# Mutating a helical minibinder against SPP1 gp17

A binding site that mixes charged and nonpolar side chains poses a chemical problem. Covering nonpolar surface is usually favorable, but covering a charge strips away its water, and something must repay that cost. The tail completion protein gp17 of Bacillus phage SPP1 presents such a site, spread over helix, strand and loop, and our 83-residue minibinder meets it with two helices. All structures and outcomes here are model predictions, untested by experiment.

Target sequence: MTWKLASRALQKATVENLESYQPLMEMVNQVTESPGKDDPYPYVVIGDQSSTPFETKSSFGENITMDFHVWGGTTRAEAQDISSRVLEALTYKPLMFEGFTFVAKKLVLAQVITDTDGVTKHGIIKVRFTINNN

Starting binder: SEGGKLTEEELDAAEDRDFKEFLQSFDAIAEAAEKAARAVDAAAGQMSEEEVKRRQAEAQEKAGRQFSAARARMERKFRRYRQ

Structure prediction before any mutation:
């Protein structure tokens, strides 16, 4: 198994959790990997992933950091609100993916900034998932 | 401040602080929810599949209520700042 297989399964599982969480979906127009140029705000983008191996005396696995981006919201407060709902969606029920054992989930970063255009709100969420390859 | 009114910088800082408070509550709720799910899994061999599903759903609903409450506290503060 390669880190790309675990990363792909994790991405699918996180999308399922996000799209099944009504408190998030009532606030955003879509969850997507590739927003169109004119897609209406607000939306959530599943961003890049990075992986580092880890090793214990009894197991081998991966730490996979996934980025989630909230684009839009008319105010910083609304973008923070949507960002909180992304985190809830990832956590309120177990992530379901086959072939891997989920060990832990840790919030690395959650913040909202105003984009370089001085207007657009951008929530940046990084979550590290720890997975064993049993 | 401006006659008891927060500046934009003070509002941003207050909202960031409240969001950080939510994140701390989120971490605690998430940890408790994970423990509850593991406890159901550990006992799964001693109960029916239907009972396992029922206990898992119960844990998910509890976590959802706790997340919603934590977020609602943050939202109330946001509303008070902006009146």
């Amino acid at each position: 198994m390669t880190w790309k297989l675990a990363s792909r399964a994790l991405q699918k599982a996180t999308v399922e959790n996000l799209e099944s969480y009504q408190p998030l979906m009532e606030m955003v127009n879509q969850v997507t990997e590739s927003p169109g140029k004119d897609d209406p705000y607000p939306y959530v983008v599943i961003g890049d992933q990075s992986s580092t191996p880890f090793e214990t005396k009894s197991s081998f696995g991966e730490n996979i950091t996934m980025d989630f981006h909230v684009w839009g919201g008319t105010t910083r407060a609304e973008a923070q609100d949507i960002s909180s709902r992304v985190l809830e969606a990832l956590t309120y029920k177990p992530l379901m993916f086959e072939g891997f054992t989920f060990v832990a989930k840790k919030l690395v970063l959650a913040q909202v900034i105003t984009d370089t255009d001085g207007v657009t709100k951008h929530g940046i969420i990084k979550v590290r998932f720890t997975i064993n390859n049993n | 401040s401006e006659g008891g009114k927060l500046t934009e910088e003070e509002l941003d800082a207050a909202e960031d602080r409240d969001f950080k408070e939510f994140l701390q509550s989120f971490d605690a709720i998430a940890e408790a929810a994970e423990k509850a799910a593991r406890a159901v899994d550990a006992a799964a061999g001693q109960m029916s599949e239907e009972e396992v599903k029922r206990r898992q759903a119960e844990a998910q609903e509890k976590a959802g209520r706790q997340f919603s409450a934590a977020r609602a506290r943050m939202e109330r503060k946001f509303r008070r700042y902006r009146q």

Each trial mutates the baseline, meaning the best design so far, and is compared with it.

## Trial 1: Q60I/F78N

On binder helix 2, Gln60 rests against target Lys93, and Phe78 covers target Ala77 and Gln80. Against the baseline, Q60I/F78N is predicted to be equivalent, so it is not kept.

Ile60 touches target Lys93 and Pro94, whereas Asn78 only grazes target Ala77. A gain at one position may offset a loss at the other, but the pair cannot be separated.

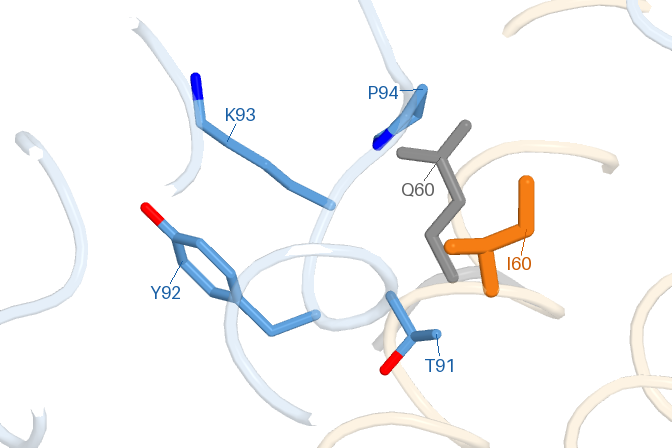
Q60I, with the old side chain in gray, the new one in orange, and target Thr91, Tyr92, Lys93 and Pro94 in blue. These views use one predicted model apiece and draw its polar contacts as dashes; the text counts only contacts that most of the models share.

## Trial 2: A33E

Ala33, on binder helix 1, has no steady contact with the target. The A33E change is predicted to help binding, and it enters the baseline.

Glu33 lies against target Phe102 and forms a salt bridge with target Lys105. Glutamate probably suits this strand surface because its methylene groups can meet the ring while its carboxylate pairs with the lysine.

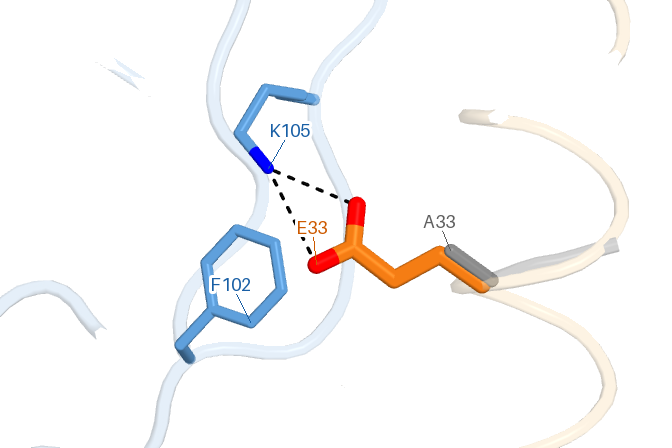
A33E beside target Phe102 and Lys105.

## Trial 3: A37I

One turn along helix 1, binder Ala37 just brushes target Val103. With A37I applied, modelled binding is maintained, and the baseline keeps alanine.

Ile37 contacts target Phe102 and Val103. The chemistry is well matched, yet additional contact does not always make a better design.

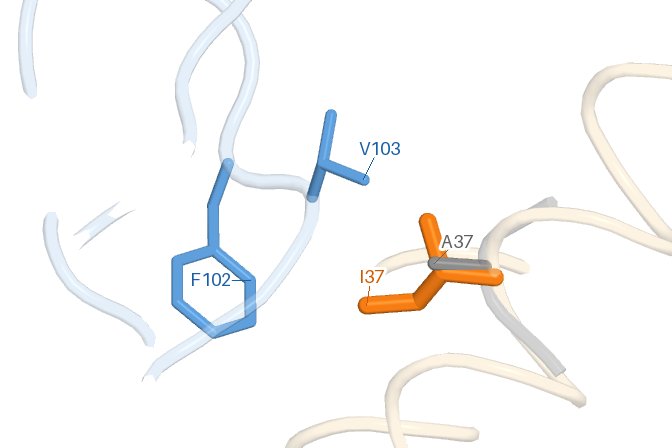
A37I with target Phe102 and Val103.

## Trial 4: D41L

Binder Asp41, further along helix 1, has no regular partner on the target. With D41L in place, the binder is predicted to outperform the baseline, and the mutation is carried forward.

Leu41 only skims target Thr101, Val103 and Asn132, so direct contacts explain little. The benefit may come from removing an unpaired charge near the interface, or from leucine's greater preference for a helix.

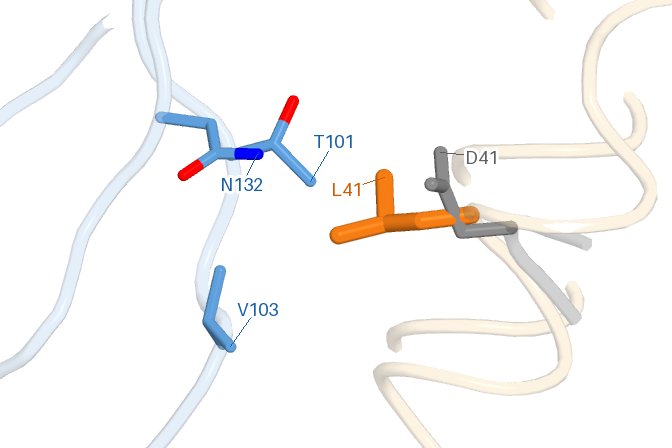
D41L near target Thr101, Val103 and Asn132.

## Trial 5: R71S

Arg71, on binder helix 2, stretches across target Ser84, Arg85 and Glu88. It forms salt bridges with target Asp81 and Glu88, although Arg85 brings a like charge close. The computed outcome of R71S for target engagement is a loss, so arginine stays.

Ser71 touches and hydrogen-bonds to target Glu88 but reaches none of the other partners. Lost packing or lost charge pairing could be responsible, since serine gives up both at once.

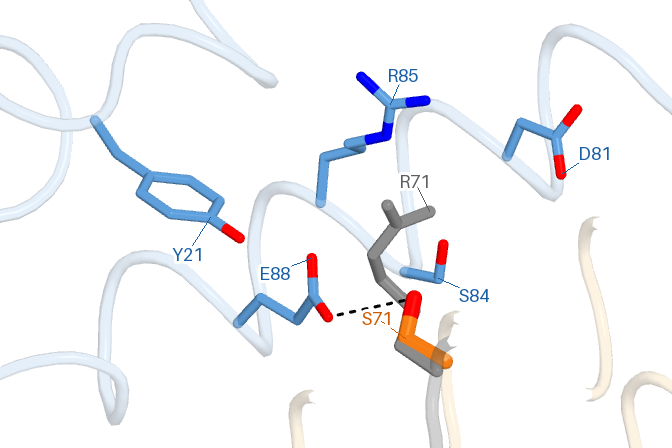
R71S facing target Asp81, Ser84, Arg85 and Glu88.

## Trial 6: D12E/A30T

On binder helix 1, Asp12 makes glancing contact with target Arg76, as Ala30 does with target Lys105. Relative to the baseline, D12E/A30T is predicted to be slightly better, and both mutations are kept.

Glu12 now rests on target Arg76. Thr30 lies against target Lys105 and makes a backbone hydrogen bond with target Lys106. Both larger side chains plausibly close small gaps, but neither can be credited alone.

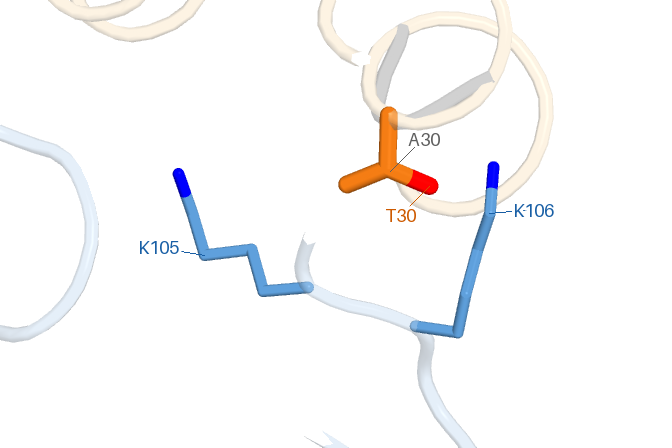
A30T beside target Lys105 and Lys106.

## Trial 7: A57V

Ala57, on binder helix 2, sits against Pro94 in a target loop. The A57V change is neutral for predicted binding and is set aside.

Val57 touches the same proline, so its extra bulk apparently finds nothing new to cover. Elsewhere, binder Thr30 loses its hydrogen bond to target Lys106, and binder Glu34 its packing on that lysine, without evident cost.

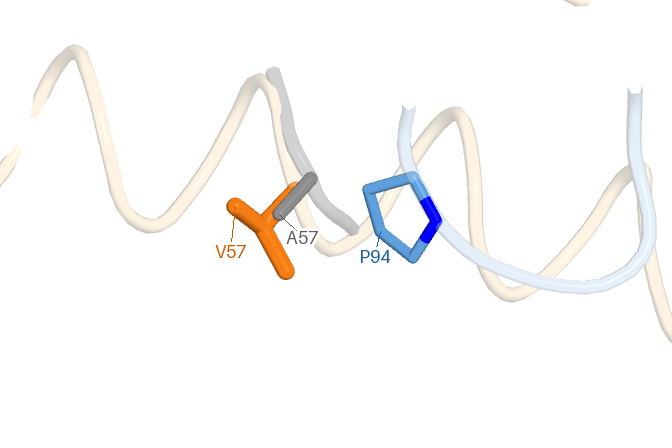
A57V next to target Pro94.

## Trial 8: R71F/E75M

Binder Arg71 bridges target Asp81 and Glu88. Its helix 2 neighbor Glu75 pairs with target Arg85 but lies near the like charge of Asp81. With R71F/E75M applied, binding is expected to be maintained, and the baseline stands.

Phe71 covers target Ser84, Arg85 and Glu88, while Met75 meets target Asp81. Packing seems able to replace this charge network, which suggests that serine at position 71 falls short by offering too little surface in exchange.

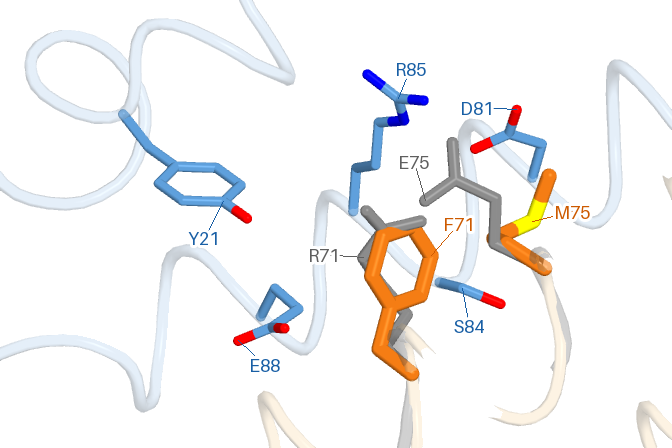
R71F/E75M with target Tyr21, Asp81, Ser84, Arg85 and Glu88.

## Trial 9: E34D

Glu34, on binder helix 1, touches target Ala104 and Lys106 and forms a salt bridge with the lysine. With E34D in place, the binder is predicted to underperform the baseline, so glutamate remains.

Asp34 retains only target Ala104, and binder Glu33 and Ala37 both lose their packing against target Phe102. The charge is unchanged, so the likely cause is reach: aspartate is one methylene shorter. Its weaker helix preference may also contribute.

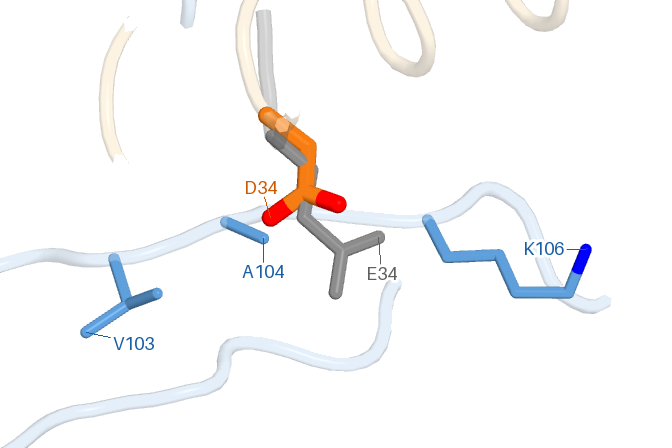
E34D near target Val103, Ala104 and Lys106.

## Trial 10: A37I/F67V

In the current baseline, binder Ala37 contacts target Phe102 and Val103, and Phe67 on binder helix 2 leans on target Thr91. The modelled outcome of A37I/F67V is a slight improvement, and the pair joins the baseline.

Ile37 meets the same two partners with a larger side chain, and Val67 touches target Glu88 as well as Thr91. A37I alone is neutral in trial 3, which hints at a role for Val67. That trial uses an earlier baseline, however, so the credit stays with the pair.

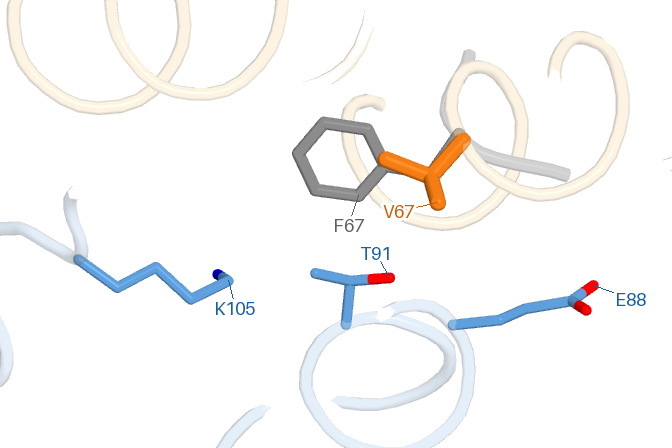
F67V with target Glu88, Thr91 and Lys105.

## Trial 11: Q56K/R71F

On binder helix 2, Gln56 hydrogen-bonds to the backbone of target Phe102, and Arg71 pairs with target Asp81 and Glu88. Q56K/R71F is computed to be equivalent to the baseline and is not adopted.

Lys56 rests on target Thr101, and Phe71 again spans target Ser84, Arg85 and Glu88. Packing may roughly compensate for the lost polar interactions.

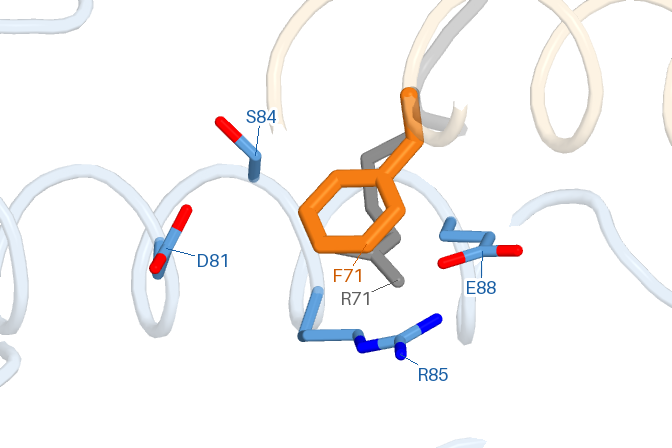
R71F beside target Asp81, Ser84, Arg85 and Glu88.

## Trial 12: E15Y

Glu15, early in binder helix 1, touches target Ala77. The E15Y change is predicted to be neutral for binding, leaving the baseline as it is.

Tyr15 touches the same alanine. This contact probably needs neither a charge nor a ring in particular.

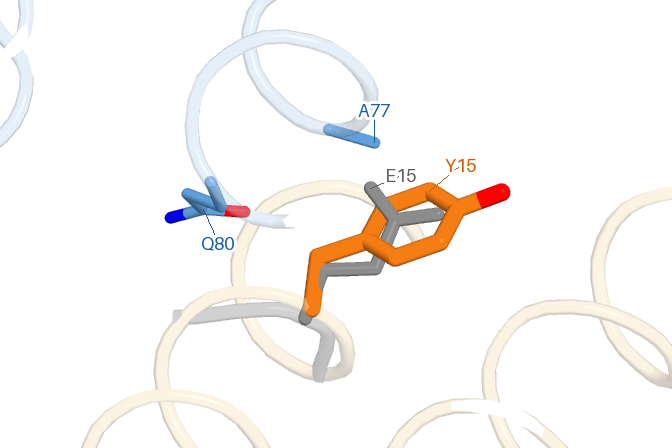
E15Y near target Ala77 and Gln80.

## Trial 13: R71F

Binder Arg71, with its salt bridges to target Asp81 and Glu88, is now the only residue changed. With R71F applied, predicted binding is maintained, and arginine is retained.

Phe71 lies over target Ser84 and Arg85. The salt bridges at this position vanish, as does the one between binder Glu75 and target Arg85. Taken with R71S, this supports the inference that position 71 needs size more than charge.

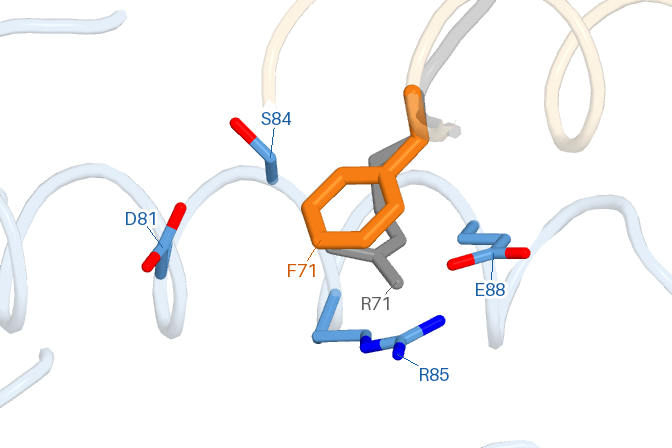
R71F facing target Asp81, Ser84, Arg85 and Glu88.

## Trial 14: E75M

Binder Glu75 sits between an attraction to target Arg85 and a repulsion from target Asp81. With E75M in place, the binder is expected to match the baseline, which stays unchanged.

Met75 settles against target Asp81. Removing a favorable and an unfavorable charge interaction together plausibly leaves little net effect.

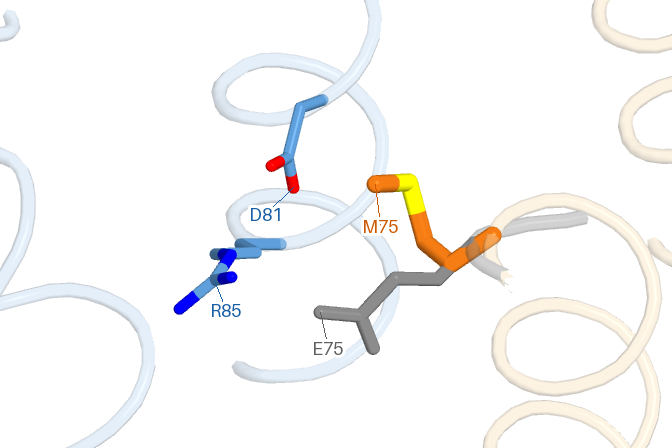
E75M with target Asp81 and Arg85.

## The resulting design

The best design carries D12E/A30T/A33E/A37I/D41L/F67V. It is predicted to be far better than the starting binder, and its interface is modelled with confidence.

Final binder: SEGGKLTEEELEAAEDRDFKEFLQSFDAITEAEEKAIRAVLAAAGQMSEEEVKRRQAEAQEKAGRQVSAARARMERKFRRYRQ

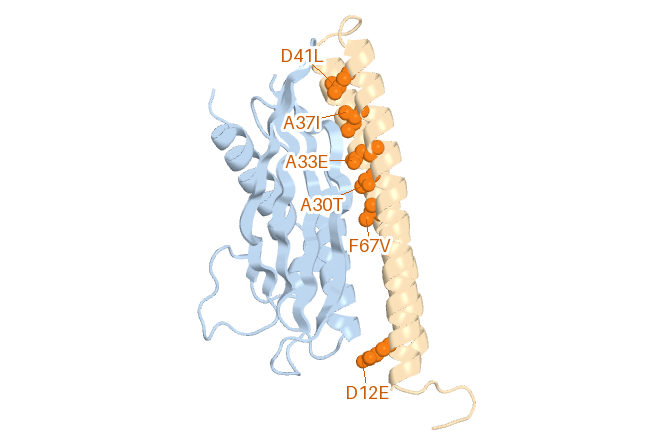
The final complex, with the target in pale blue, the binder in pale orange and the mutated side chains as orange spheres.

## What gp17 wants from a binder

The predictions favor a nonpolar center flanked by charge pairs. Binder Phe19, Phe22, Leu23 and Phe26 cover a target surface that includes Ser83, Ser84, Leu87, Leu107 and Ala110. Binder Asp16 pairs with target Arg76, and binder Gln56 and Gln60 hydrogen-bond to the target backbone. No trial isolates these positions, so their roles are read from the modelled structure.

Along the target's strands, the predictions favor glutamate at binder position 33, facing target Phe102 and Lys105, and leucine over aspartate at binder position 41. They also favor glutamate at binder position 34, although its salt bridge to target Lys106 is not a steady feature of the final model. The pairs Glu12/Thr30 and Ile37/Val67 in the binder each bring a slight gain.

Against the target's helix, binder position 71 appears to need a large side chain, with arginine and phenylalanine serving about equally. The substitutions tried at binder positions 15, 57 and 75 make little difference. What the predictions warn against is shortening a side chain that must reach across the interface, as with aspartate at binder position 34 or serine at 71.